The starting design is a 121-residue nanobody that has no settled position on its target, a DUF2493 domain-containing protein. All structures here are predicted, and every verdict on binding is computed from those models rather than measured.

Target sequence: MGLRILITGSRTWADRAMIRAALAEVWNPDSVLVSGACPNGADALCEACWAHWGGKIERHPADWDRYGRRAGFVRNEEIVKAGADVCLAFIRGNSAGASNTAKLAQEAGIETRIFRSAITT

Starting nanobody: EVQLVESGGGLVQPGGSLRLSCAASGFSSNYFPMSWVRQAPGKGLEWVATISRRGDKTDYVDSVKGRFTISRDNAKKSLYLQMNSLRAEDTAVYYCAKIRRVGGRMEILYRGQGTLVTVSS

Each design is made from the best one so far, called the reference, and compared with it. Replacements are always in the binder, whose antigen-binding loops are CDR1, CDR2 and CDR3.

What happens when Y31K in CDR1 is combined with R100Q and V102W in CDR3? Without a reliable starting pose, the old residues have no known partners.

Result: The design is a poorer predicted binder and is set aside. Its placement is also uncertain, so contacts cannot explain the drop.

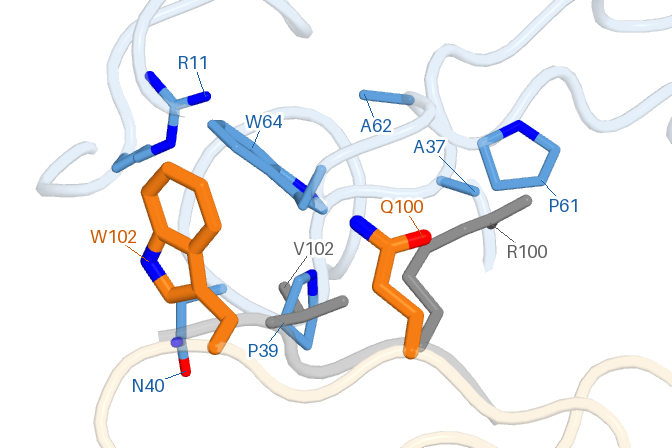
R100Q and V102W near target R11, P39, N40 and W64, with the old binder laid onto the new pose (old side chains gray, new ones orange, target residues blue). Dashes in these pictures mark polar contacts in a single prediction; the text follows the consensus of the predictions, so the two can differ.

What does V102E do on its own? It puts an acid in place of a CDR3 valine whose contacts are undefined.

Result: Predicted binding is reduced, and the start remains the reference. There is still no dependable pose to interpret.

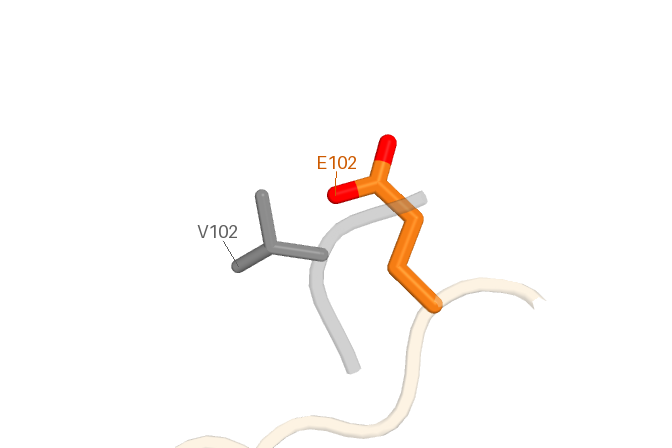
V102E, with the old binder laid onto the new pose and no target residue near enough to draw.

How does R53Y in CDR2 fare? A flexible, positively charged arginine with no established partner gives way to an aromatic ring.

Result: The modelled interface improves, and R53Y is carried forward. The binder now has a defined pose, in which Y53 lies against target E111 and R113 and makes a backbone hydrogen bond to E111. A ring can rest on the hydrocarbon portions of these long side chains, whereas arginine may have been repelled by R113.

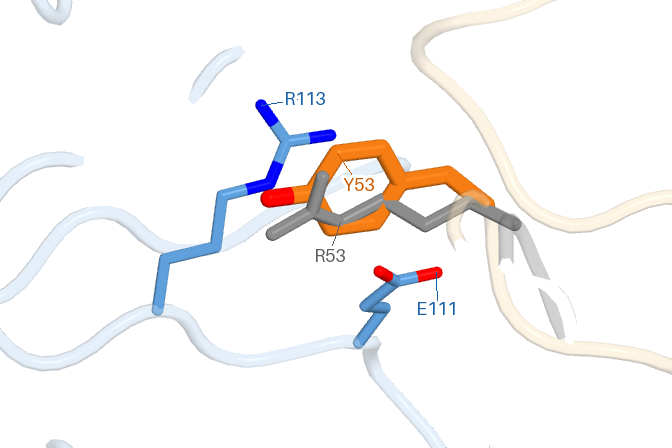
R53Y beside target E111 and R113.

What comes of S28N and P33S in CDR1, together with M106L in CDR3? Binder P33 rests against target E111, while S28 and M106 have no consistent partners.

Result: The combination is expected to enhance affinity and becomes the reference. Binder N28 hydrogen-bonds to the backbone of target E25, S33 only grazes E111, and L106 makes no lasting contact. Elsewhere, binder L109 settles against target M1 and L3, and binder Y110 against L3, although binder K98 loses its salt bridge to target D85. The new bond and nonpolar packing may outweigh that loss, but no single replacement can take the credit.

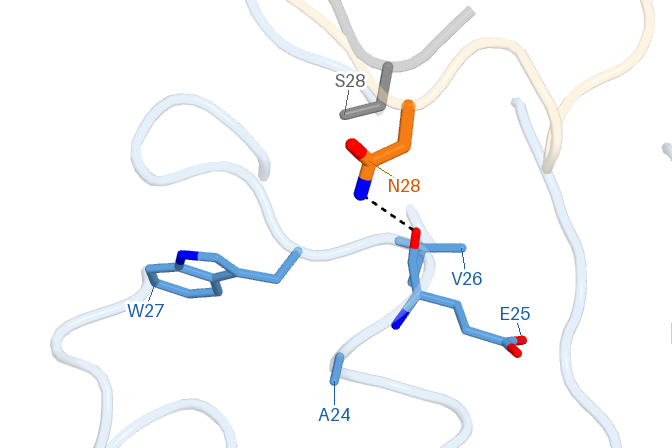
S28N with target A24, E25, V26 and W27.

What is the effect of R100F? This CDR3 arginine forms a salt bridge with target D85, hydrogen-bonds to the backbone of G2, and lies against G83 and R4, close to the latter's positive charge.

Result: The modelled interface deteriorates, so R100 stays. The binder adopts a different pose, with F100 against target A24 and W53. Phenylalanine can supply neither the salt bridge nor the side-chain hydrogen bond, which probably help hold the reference in place.

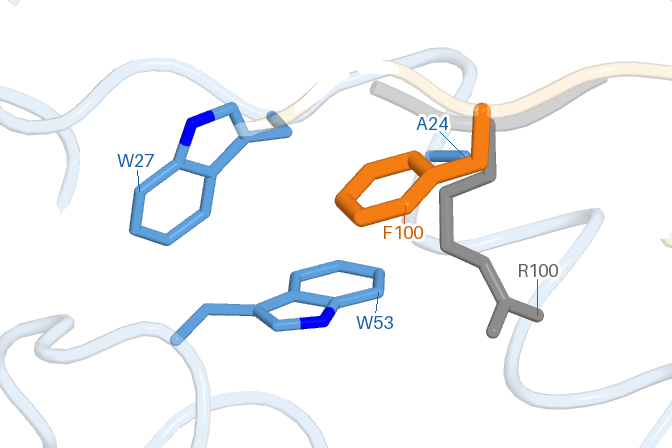
R100F near target A24, W27 and W53, with the old binder laid onto the new pose.

How does the binder respond to G103D in CDR3? The glycine shares a backbone-to-backbone hydrogen bond with K81, in a target helix.

Result: This is a far better predicted binder, and G103D is kept. D103 preserves the backbone bond. New contacts arise elsewhere: binder N28 hydrogen-bonds to the target's own N28, binder V102 meets target A82, and binder L109 reaches target G2. Aspartate may restrict the loop's flexibility or complement the charge of K81, though no salt bridge appears.

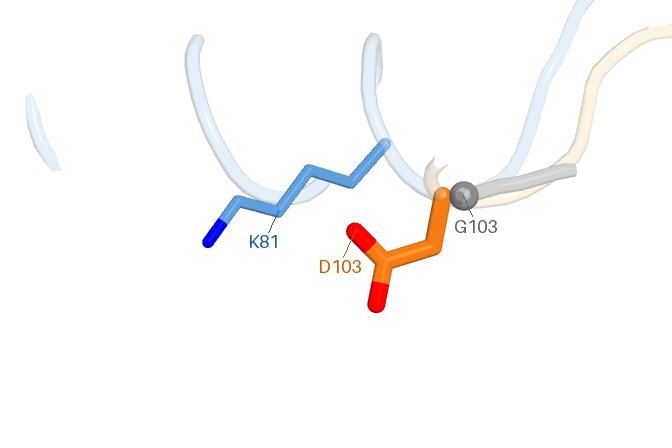
G103D next to target K81.

What follows from E107F? This CDR3 glutamate has no regular contact with the target.

Result: Predicted binding is improved, and F107 joins the reference. Its ring lies against target M1, while binder V102 loses touch with target A82. Methionine is a good partner for aromatic rings, so the gain plausibly comes from extending the nonpolar patch formed by binder L109 and Y110.

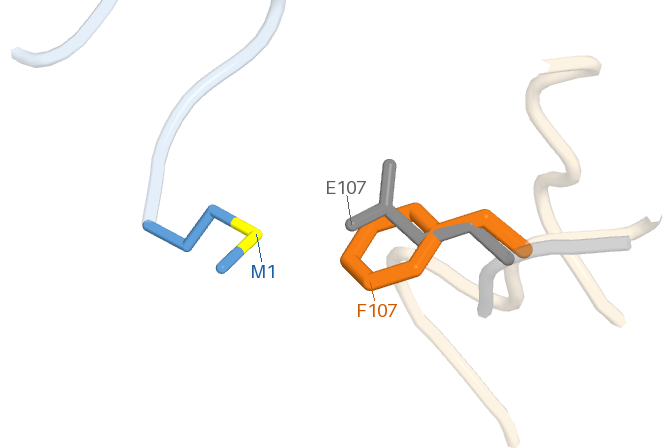
E107F beside target M1.

Where does L109T lead? The CDR3 leucine covers target M1, G2 and L3, and threonine is smaller and more polar.

Result: Predicted binding is essentially unchanged, and the reference keeps leucine. T109 still touches target L3 but trades M1 and G2 for packing and a hydrogen bond with D85. Binder R100 also gains packing against target A84 and D85. The new contacts seem to offset the lost ones.

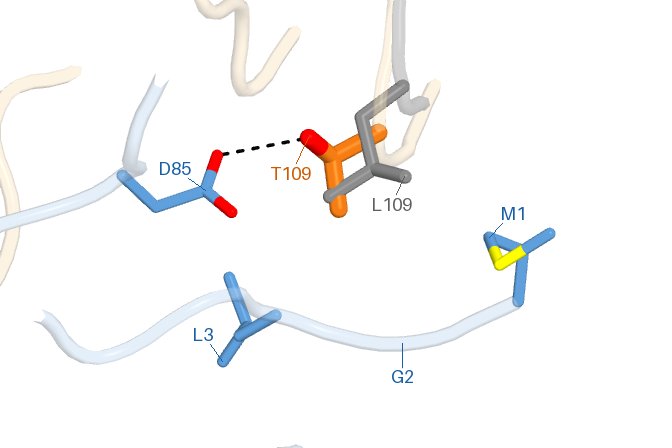
L109T among target M1, G2, L3 and D85.

What about R100V? A short, branched side chain replaces the arginine that pairs with target D85, bonds to the G2 backbone and leans on R4 and G83.

Result: The replacement is predicted to impair binding severely and is discarded. The binder can no longer be placed reliably. Both a large and a small hydrophobic residue fall short here, suggesting that arginine's polar bonds are worth more than any repulsion from target R4.

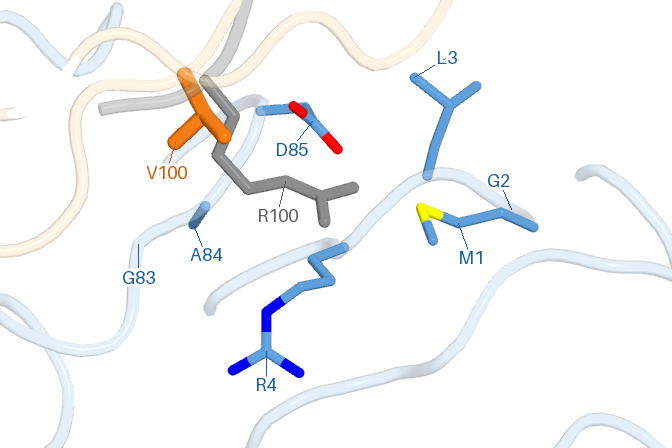
R100V laid onto the reference pose, near target G2, R4, G83 and D85.

How does F32L play out in CDR1? The phenylalanine sits among target L3, I5, V26, D85 and V86, a mostly hydrophobic cluster drawn from loops, strands and a helix.

Result: The modelled interface deteriorates sharply, and F32 is retained. L32 reaches only target L3. Binder R100 also loses its bond to target G2 and its contact with G83, and binder F107 leaves target M1. Leucine is hydrophobic too, but it apparently lacks the size and flat shape to fill this site and keep CDR3 seated.

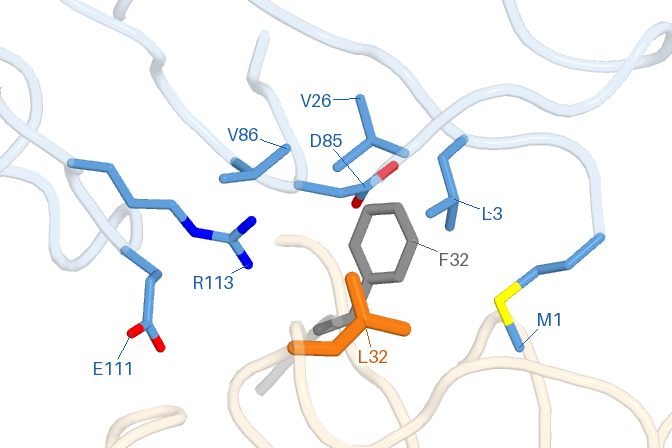
F32L with target residues including L3, V26, D85 and V86.

What does I99Y bring? This CDR3 isoleucine only brushes target D85.

Result: Predicted binding is greatly reduced, so I99 remains. Tyrosine makes the same marginal contact, leaving the drop unexplained by the interface. One possibility is that the larger ring disturbs the shape of CDR3 next to R100.

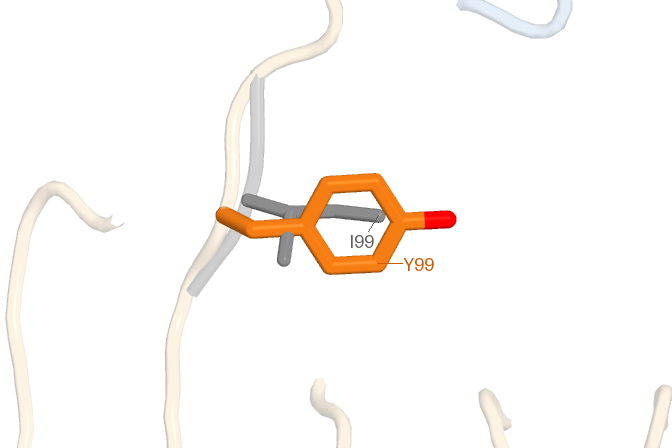
I99Y, with no target residue close enough to draw.

How does the design behave with F27Q? The CDR1 phenylalanine rests on target L3, and glutamine offers a polar amide instead.

Result: It is a much poorer predicted binder, and the reference stands. Q27 hydrogen-bonds to the backbone of target W27 but gives up L3. Binder Y31 also loses its packing with target E25, as do binder F32 and K98 with target D85. The hydrogen bond seems a poor exchange for a ring that covers L3 and may position its neighbours.

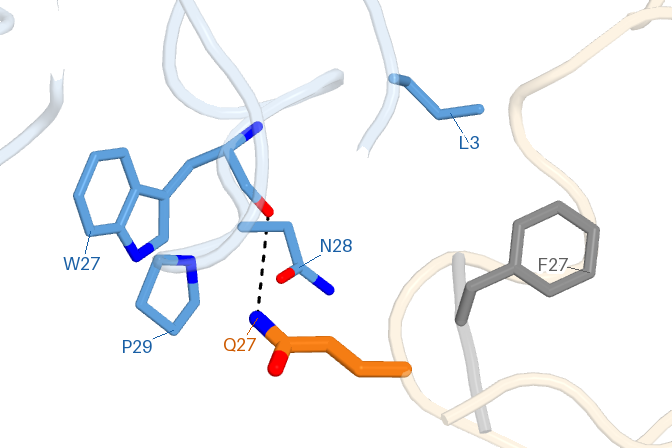
F27Q near target L3, W27, N28 and P29.

What is the joint effect of Y53H, R100Q and L109Y? In the reference, Y53 meets target E111 and R113, R100 engages target G2, R4, G83 and D85, and L109 covers target M1 through L3.

Result: The set is expected to reduce affinity substantially and is not adopted. No trustworthy pose emerges. Losing arginine is a reasonable suspect given R100F and R100V, but this design cannot separate the three effects.

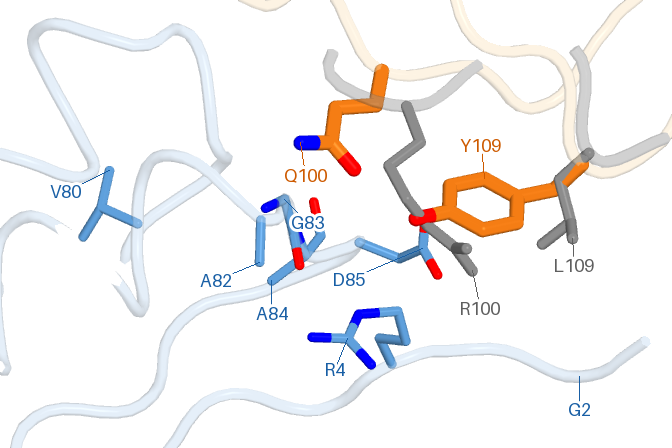
R100Q and L109Y laid onto the reference pose, near target G2, R4, G83 and D85.

How do F27P, S33T and D103S act together? Binder F27 contacts target L3, S33 skims target E111, and D103 bonds through its backbone to target K81.

Result: Predicted binding is sharply reduced, and none of the three is kept. The binder's position becomes uncertain. Proline removes the ring and constrains the CDR1 backbone, while serine removes the charge at 103. Either could contribute, as could S33T.

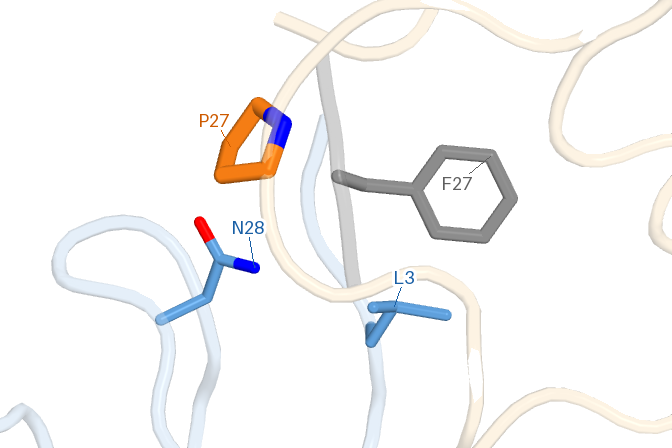
F27P laid onto the reference pose, beside target L3 and N28.

What difference does Y53F make? It removes the hydroxyl from the CDR2 tyrosine that lies on target E111 and R113 and has a backbone bond to E111.

Result: The modelled interface is about as good as before, and tyrosine stays. F53 keeps both the packing and the backbone bond, which suggests that the ring is the useful part of the side chain.

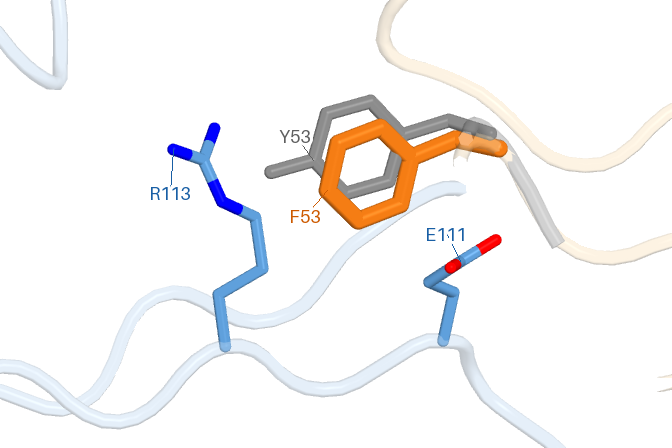
Y53F against target E111 and R113.

What happens with Y110V in CDR3? The tyrosine sits against target L3, and valine is a much shorter nonpolar residue.

Result: The replacement is predicted to impair binding strongly, so Y110 is retained. V110 touches target M1 instead of L3, and binder F27 also picks up M1. Binder N28 loses its bond to target E25, while binder F32 and K98 come away from target D85. Such scattered changes suggest that the binder shifts without the ring's support.

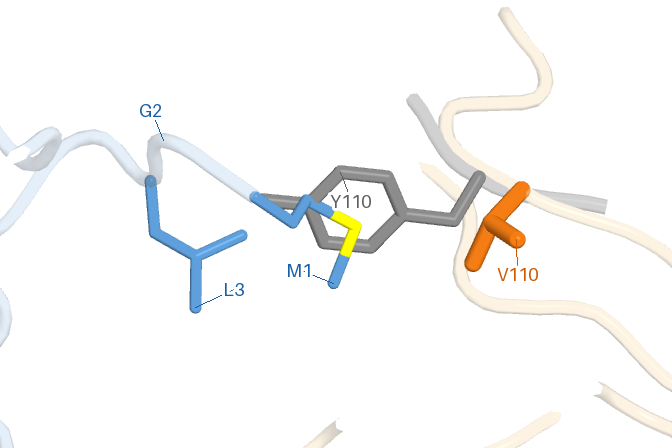
Y110V with target M1, G2 and L3.

The best design overall carries S28N, P33S, R53Y, G103D, M106L and E107F. It is a far better predicted binder than the start, and its interface is modelled with confidence.

Final sequence: EVQLVESGGGLVQPGGSLRLSCAASGFNSNYFSMSWVRQAPGKGLEWVATISYRGDKTDYVDSVKGRFTISRDNAKKSLYLQMNSLRAEDTAVYYCAKIRRVDGRLFILYRGQGTLVTVSS

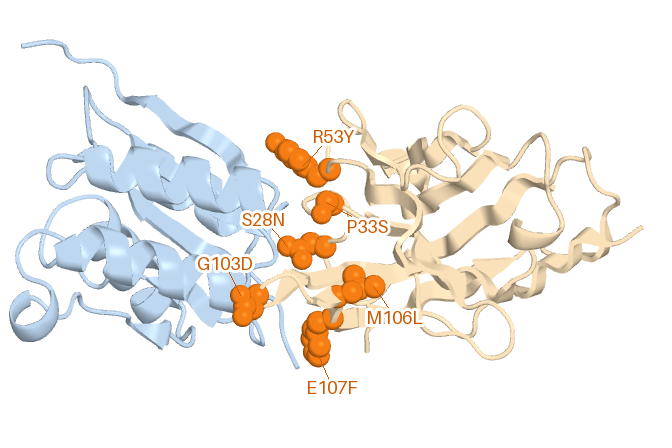
The final complex, with the target pale blue, the binder pale orange and side chains that differ from the start as orange spheres.

For this target, the predictions favor aromatic coverage of the hydrophobic surface around its N-terminus. Binder F32 fills the cluster of target L3, I5, V26 and V86, binder F27 and Y110 also cover L3, and binder F107 meets target M1. Beside that patch, they favor arginine at binder position 100, which reaches both target D85 and the G2 backbone.

Around this core, the models prefer tyrosine or phenylalanine at binder position 53, against target E111 and R113, and aspartate over glycine at 103, beside target K81. Binder N28 adds a hydrogen bond to target E25, though its benefit is never isolated, and position 109 accepts either leucine or threonine. The predictions argue against trading the rings at binder positions 27, 32 and 110 for smaller aliphatic or polar side chains, making position 100 hydrophobic, or putting tyrosine in place of I99, even though that residue hardly meets the target.